Mutating a helical minibinder against a Xenorhabdus DUF3850 protein

The target was a DUF3850 domain-containing protein from Xenorhabdus, and the starting design was a 94-residue minibinder. All structures were computed, and each change in binding reflects how a prediction model rated the interface, not a measurement.

Target sequence: MFDVRLPTQRINTMEINKMTKGTMNTIHNLKIRSVDFNAINGGDKKAEFRINDHEYKKGDFLGLHEIDDNDNFTSDSIFVKVTDVTVIDSDLYPQIGGEFVLLSFELSSMSYVFA

Starting design: SEEAEAKAAAEAFDKTMEIIKEILKAKTFEEGDALLDKIDKTIESAKISRGNKIVLKIMQLTTLKNELRIDSPDKRKVKAKVKRLIVALPKKLQ

This is the structural model for those sequences.
Amino acid sequence: MFDVRLPTQRINTMEINKMTKGTMNTIHNLKIRSVDFNAINGGDKKAEFRINDHEYKKGDFLGLHEIDDNDNFTSDSIFVKVTDVTVIDSDLYPQIGGEFVLLSFELSSMSYVFA
Amino acid sequence: SEEAEAKAAAEAFDKTMEIIKEILKAKTFEEGDALLDKIDKTIESAKISRGNKIVLKIMQLTTLKNELRIDSPDKRKVKAKVKRLIVALPKKLQ
């Protein structure tokens, strides 16, 4: 174990070896801009509004890969566990152009992604 | 099976975490660089999907990046390479 507290300990590395009940949930990999990345990583932002272009399910994970203002990936990523999926479409709002999701999530240890 | 893949990923995670600890102790860039290659090869050999290999590499390299302290020029070079490796990975995901 390292002597210094890890920045990723907000993700809680001690949970690294816990197994989910033999099921490996889907990982959806998404770009995210720095302002939203920082808000999610800091705990202030707990939901994302997205086009419904994946088969999102409760219990899945989002891999959030930070991009800068020039659309270049940075060296930072975070993983969150989806806790709710709300579909928003023309059944709810008849004039909406397309189908969207409000994804609610919580920060997760990266080890849970593979356990 | 999903259970078998989850187990393989956890094993690769544990093995590469031990390699990260070795990199933190490395005295030279050459030593650190060889250990970075060992991380890549360990994950590539795991019986997990291509997408999950990429995610696991991002995960472990990000942990290493955050743990590395720049206490020497060689550690600065290792950290700079780790950052370059991370930047190249997300574009390989679907």

In the starting model, binder helices 1 and 3 covered a hydrophobic patch that included target Met24, Ile27, Phe79, Met110, Val113 and Phe114. Helix 4 ran along target His65 and the loop from Phe73 to Ser75, while binder Lys65 formed a salt bridge with target Asp76. Each variant was made from the running best, initially this design.

1. E2D/L93F changed Glu2, which grazed target Thr23 and Met24, and Leu93, which rested on target Asn29 and His65. Predicted affinity decreased sharply. The model found no reliable pose, so it is only a guess that phenylalanine was too bulky at the end of helix 4.

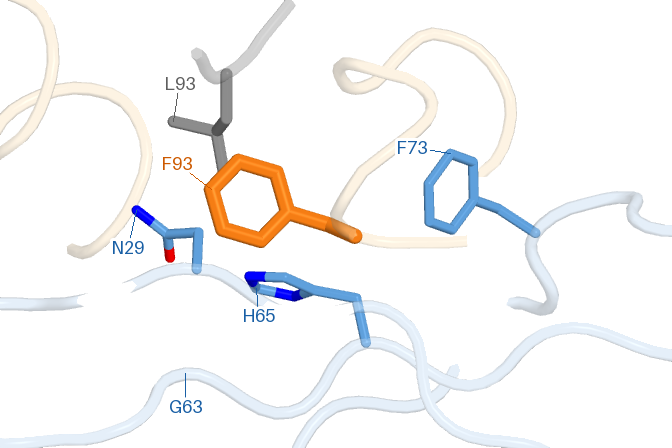
L93F overlaid on the earlier pose, with the old side chain gray, the new one orange, and target residues including Asn29, His65 and Phe73 blue. Dashes in these pictures mark polar contacts in a single prediction; the text counts only contacts that most of the models share.

2. V55L/K65Y altered helix 3, where Val55 touched target Ile27, Phe79 and Phe114, and Lys65 paired with target Asp76 and hydrogen-bonded to the backbone of target Ser75. The variant ranked far lower and could not be placed with confidence. Tyrosine cannot form a salt bridge, and leucine may have crowded the patch.

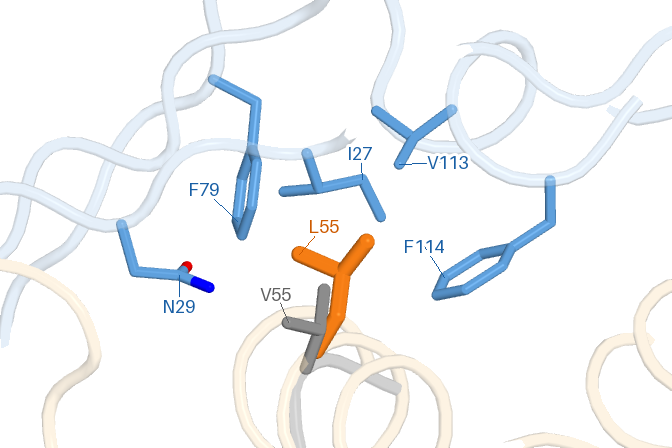
V55L overlaid on the earlier pose, near target Ile27, Phe79 and Phe114.

3. A6S/K91L replaced Ala6, which lightly touched target Met19, Met24 and Phe114, and Lys91, which lay against target Phe73. A large predicted loss followed, with no dependable pose. Serine's hydroxyl may have suited those nonpolar neighbours poorly.

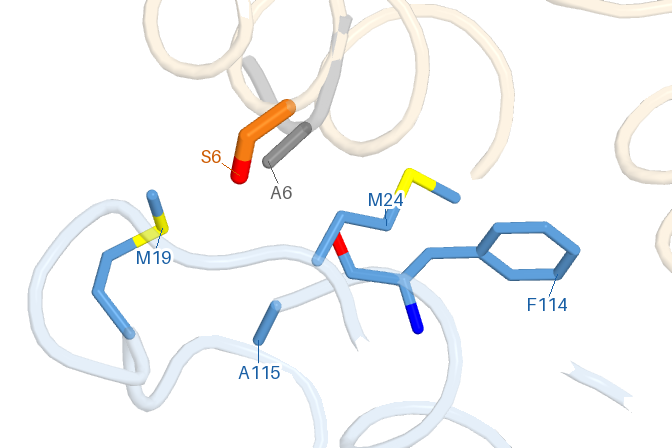
A6S overlaid on the earlier pose, near target Met19, Met24 and Phe114.

4. A6M/E67M lengthened the same helix 1 alanine and replaced Glu67, which contacted target Leu6 from helix 3. This variant was expected to be a weaker binder. It sat differently, and neither methionine made a lasting contact, suggesting that the added hydrophobic surface found nothing useful to cover.

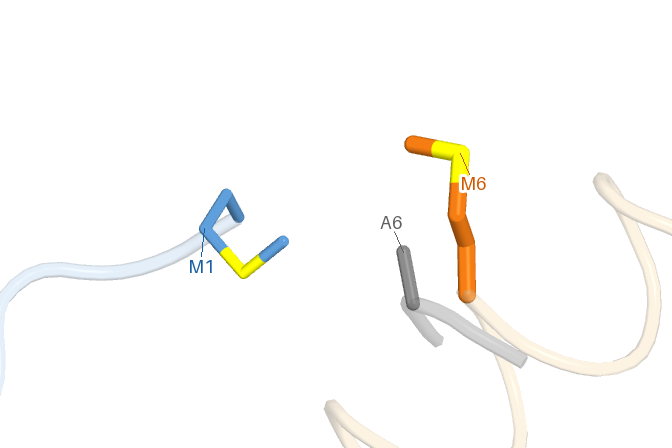
A6M near target Met1, with the old binder overlaid on the new pose.

5. V55L/K83N combined the mutation at the hydrophobic patch with one at Lys83, which leaned on target Ser75 from helix 4. The pair was predicted to diminish binding greatly, and its placement was uncertain. Both variants containing V55L had now fared badly, hinting at a poor fit, although it was never tested alone.

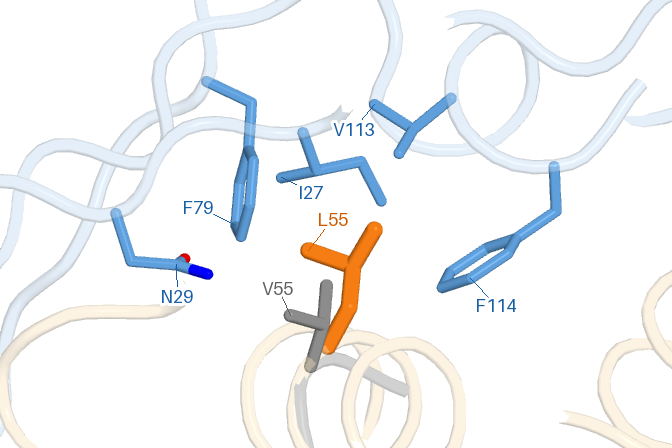
V55L superimposed on the earlier pose, beside target Ile27, Phe79 and Val113.

6. V87W/P90V changed two helix 4 residues: Val87, against target Thr74 and Ser75, and Pro90, against target His65 and Phe73. Predicted affinity fell steeply, and no trustworthy pose emerged. Tryptophan may have been too large to lie along the target loop.

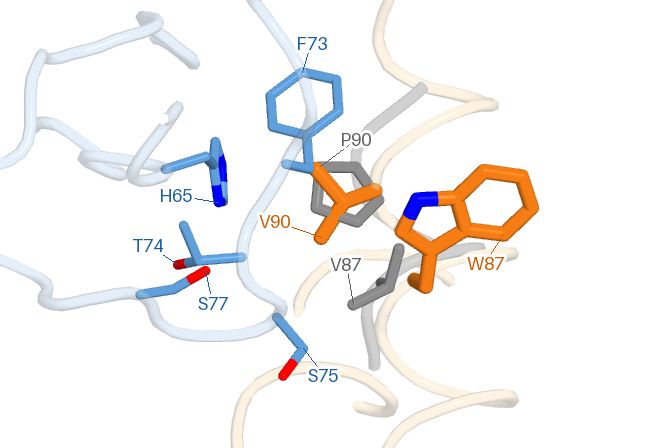
V87W/P90V with target His65, Phe73, Thr74 and Ser75.

7. V87L/K91E enlarged Val87 beside the same loop and reversed the charge of Lys91, next to target Phe73. The variant ranked lower. With its pose unresolved, there were no contacts to explain why.

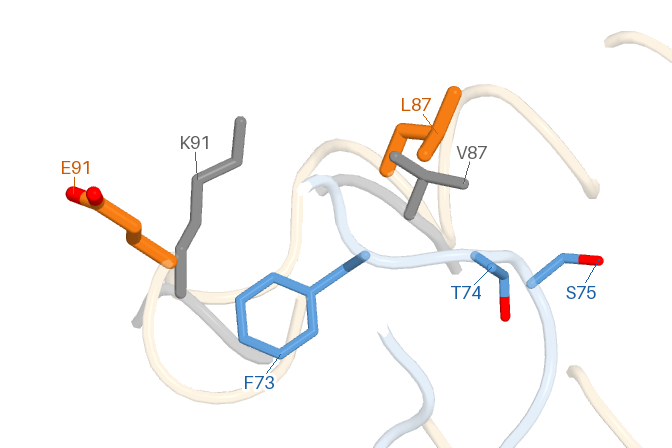
V87L/K91E overlaid on the earlier pose, near target Phe73, Thr74 and Ser75.

8. L56M/I58T replaced Leu56 and Ile58 in helix 3, which met target Phe114 and His65, respectively. The result was expected to be a much weaker binder and lacked a convincing pose. A flexible methionine and a smaller, polar threonine might have loosened the packing.

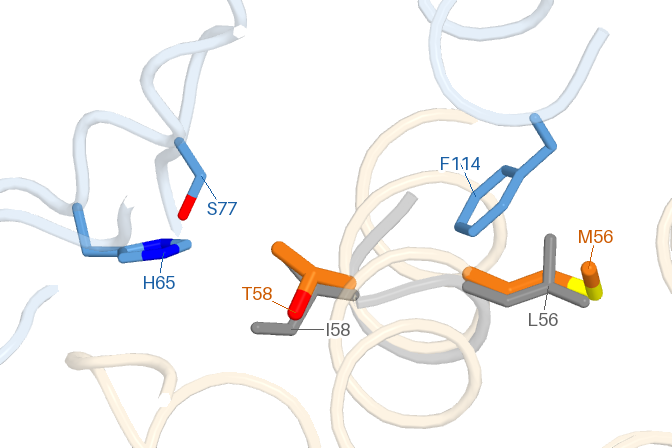
L56M/I58T overlaid on the earlier pose, near target His65, Ser77 and Phe114.

9. E2A/K65Q neutralized Glu2, at the fringe near target Thr23 and Met24, and Lys65, the partner of target Asp76. The predicted loss was large. No reliable complex was modelled, but removal of the salt bridge was a plausible cause shared with variant 2.

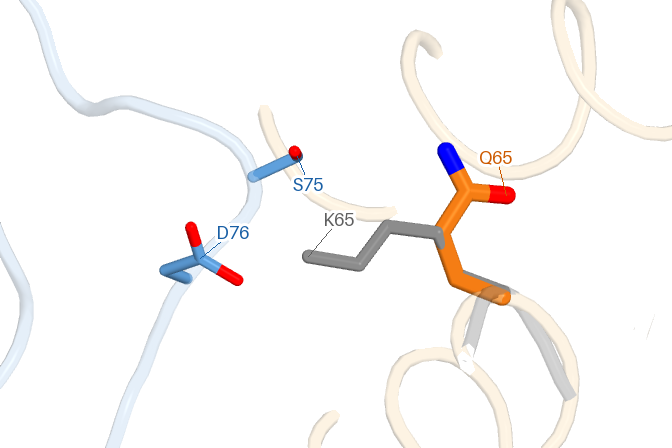
K65Q overlaid on the earlier pose, near target Ser75 and Asp76.

10. E5R/Q94M changed Glu5, which lay on target Met24 from helix 1, and the terminal Gln94, which just reached target Asn29. This variant ranked far below the running best. Its position on the target was uncertain, and the modest original contacts did not explain so large a drop.

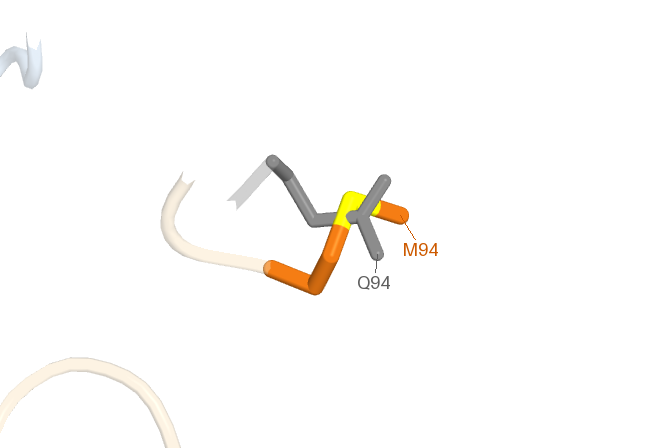
Q94M overlaid on the earlier pose, with no target residue close enough to be drawn.

11. A9N/L56M altered Ala9 and Leu56, which both touched target Phe114. Predicted affinity decreased greatly, and the model settled on no clear pose. A polar amide may have been unwelcome beside the aromatic ring, though L56M, shared with variant 8, could also have been responsible.

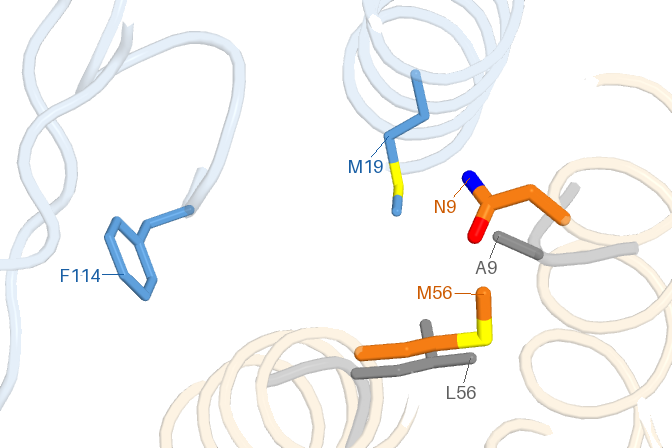
A9N/L56M with target Met19 and Phe114.

12. K75T/P90L changed two helix 4 residues: Lys75, which had no stable target contact, and Pro90, which sat on target His65 and Phe73. The pair was predicted to boost binding and became the running best. Leu90 kept both partners, and Thr75 reached target Phe2. As the pose shifted, binder Lys7 and Met17 met target Met19 and Ile11, respectively, while binder Arg69 approached target Arg5 and binder Lys65 lost its hydrogen bond to the target backbone. Leucine favors a helix more than proline or valine does and may have covered the two rings better, but its effect was not isolated.

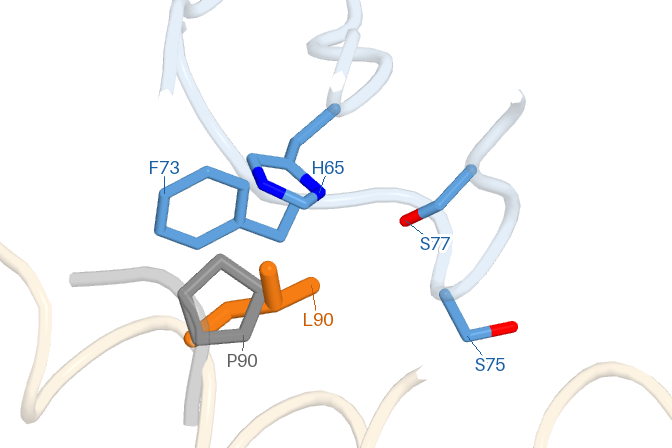
P90L with target His65, Phe73, Ser75 and Ser77.

13. L68F/K83E, added to K75T/P90L, replaced loop residue Leu68, then against target Phe2, and Lys83, against target Ser75. Predicted affinity decreased. Phe68 held no steady contact, Glu83 only brushed target Ser75, and helix 1 lost contacts as the pose moved. Shortening the side chain and reversing the charge at position 83 may have hurt. Binder Lys65 regained hydrogen bonding to target Ser75, evidently not enough to compensate.

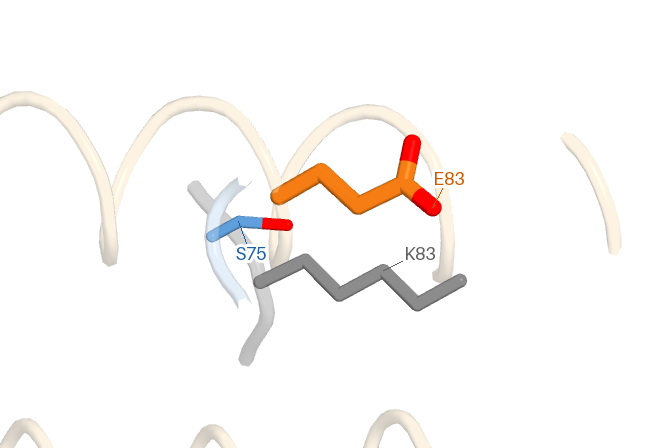
K83E with target Ser75.

14. N52E/R69K changed Asn52 in helix 3, which touched target Met24 and Phe114, and loop residue Arg69, which lay against the like-charged target Arg5. Predicted affinity increased, and both mutations joined the running best. In a shifted pose, Glu52 rested on target Met14 and Lys69 made no persistent contact. Binder Phe13 gained target Phe114 as a partner, and binder Ala6 met target Asn17. Relief of the arginine repulsion or the new packing could have helped, even though binder Glu2 moved close to the like-charged target Glu15.

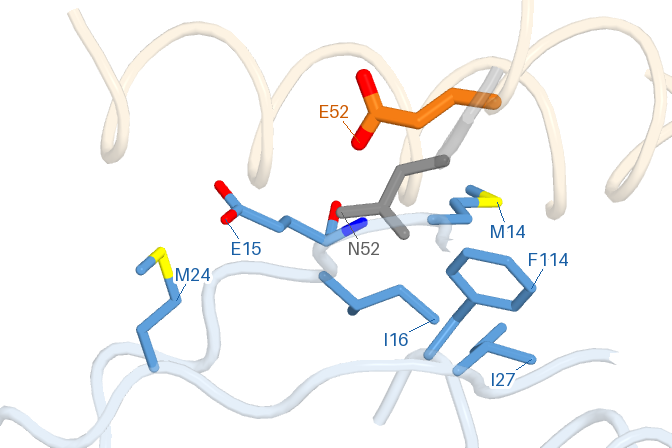
N52E with target Met14, Glu15, Met24 and Phe114.

15. A9Y/F13S altered helix 1, where Ala9 touched target Phe114 and Phe13 covered target Met110, Ser111 and Phe114. The variant ranked lower. Tyr9 contacted target Lys18, Ser13 had no steady partner, and binder Leu56 and Met59 both lost target Phe114. Moving the aromatic ring along the helix probably left the hydrophobic patch less well covered.

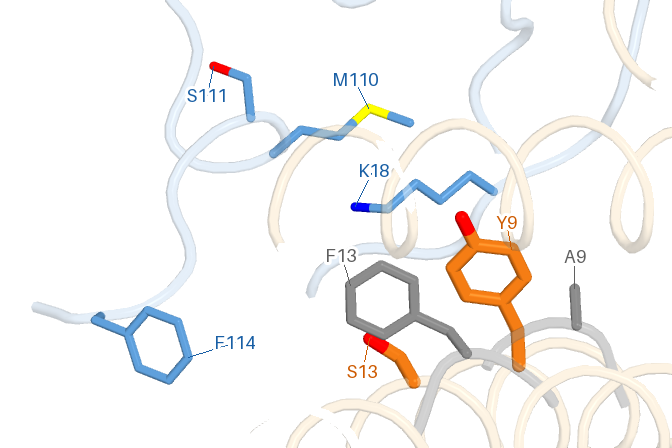
A9Y/F13S with target Lys18, Met110, Ser111 and Phe114.

16. K65W/K83R replaced Lys65, still paired with target Asp76, and Lys83, on target Ser75. A large predicted loss resulted, without a credible pose. Like the tyrosine and glutamine variants, it pointed to a need for the salt bridge, although each carried a second mutation.

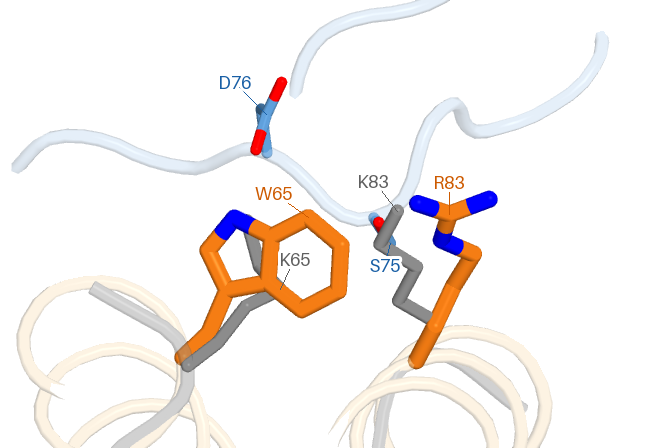
K65W/K83R overlaid on the earlier pose, near target Ser75 and Asp76.

17. V87S/K91M changed Val87, which rested on target Ser75, and Lys91, by then only skimming target Phe73. The variant was expected to bind more weakly. Ser87 hydrogen-bonded to target Ser75 and Met91 settled against target Phe73, but binder Ala6 and Val55 lost target Asn17 and Met14, respectively. Those distant losses may have outweighed the new local contacts.

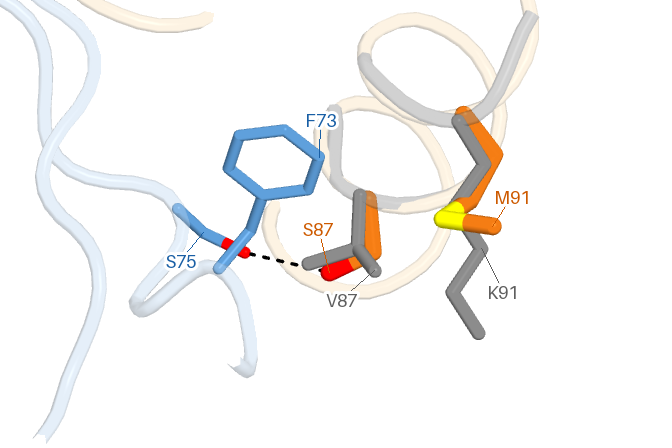
V87S/K91M with target Phe73 and Ser75.

The best design overall was variant 14, carrying N52E/R69K/K75T/P90L. It ranked far higher than the start, and its interface was predicted with confidence.

Final design: SEEAEAKAAAEAFDKTMEIIKEILKAKTFEEGDALLDKIDKTIESAKISRGEKIVLKIMQLTTLKNELKIDSPDTRKVKAKVKRLIVALLKKLQ

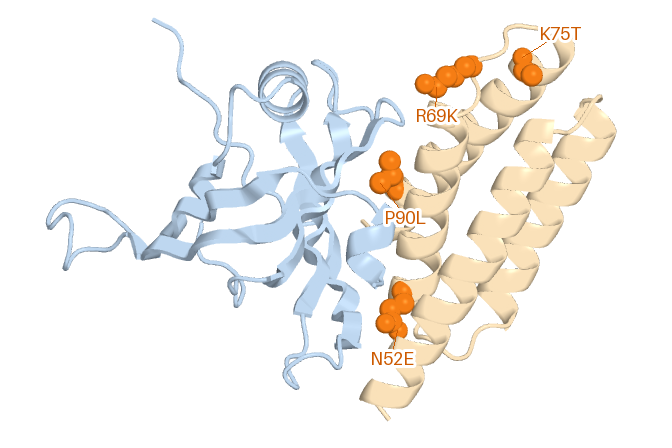
The final complex, with the target pale blue, the binder pale orange, and the side chains of N52E/R69K/K75T/P90L as orange spheres.

The predictions favored a binder that covered the target's hydrophobic patch around Met110 and Phe114 with a small Ala9, an aromatic Phe13, and nonpolar Leu56 and Met59, while binder Glu52 and Val55 lay against target Met14. They also favored a positive Lys65 opposite target Asp76. On helix 4, the preferred arrangement placed Lys83, Ile86 and a compact Val87 along target Ser75, a helix-friendly Leu90 on target His65 and Phe73, and an aliphatic Leu93 on target Ile11, Asn12 and Asn29.

The predictions argued against removing the charge at binder position 65, adding bulk at 55, 87 or 93, placing polar side chains at 9, 13 or 58, and keeping an arginine against target Arg5. Because every variant changed two residues, each single-position preference remains an inference.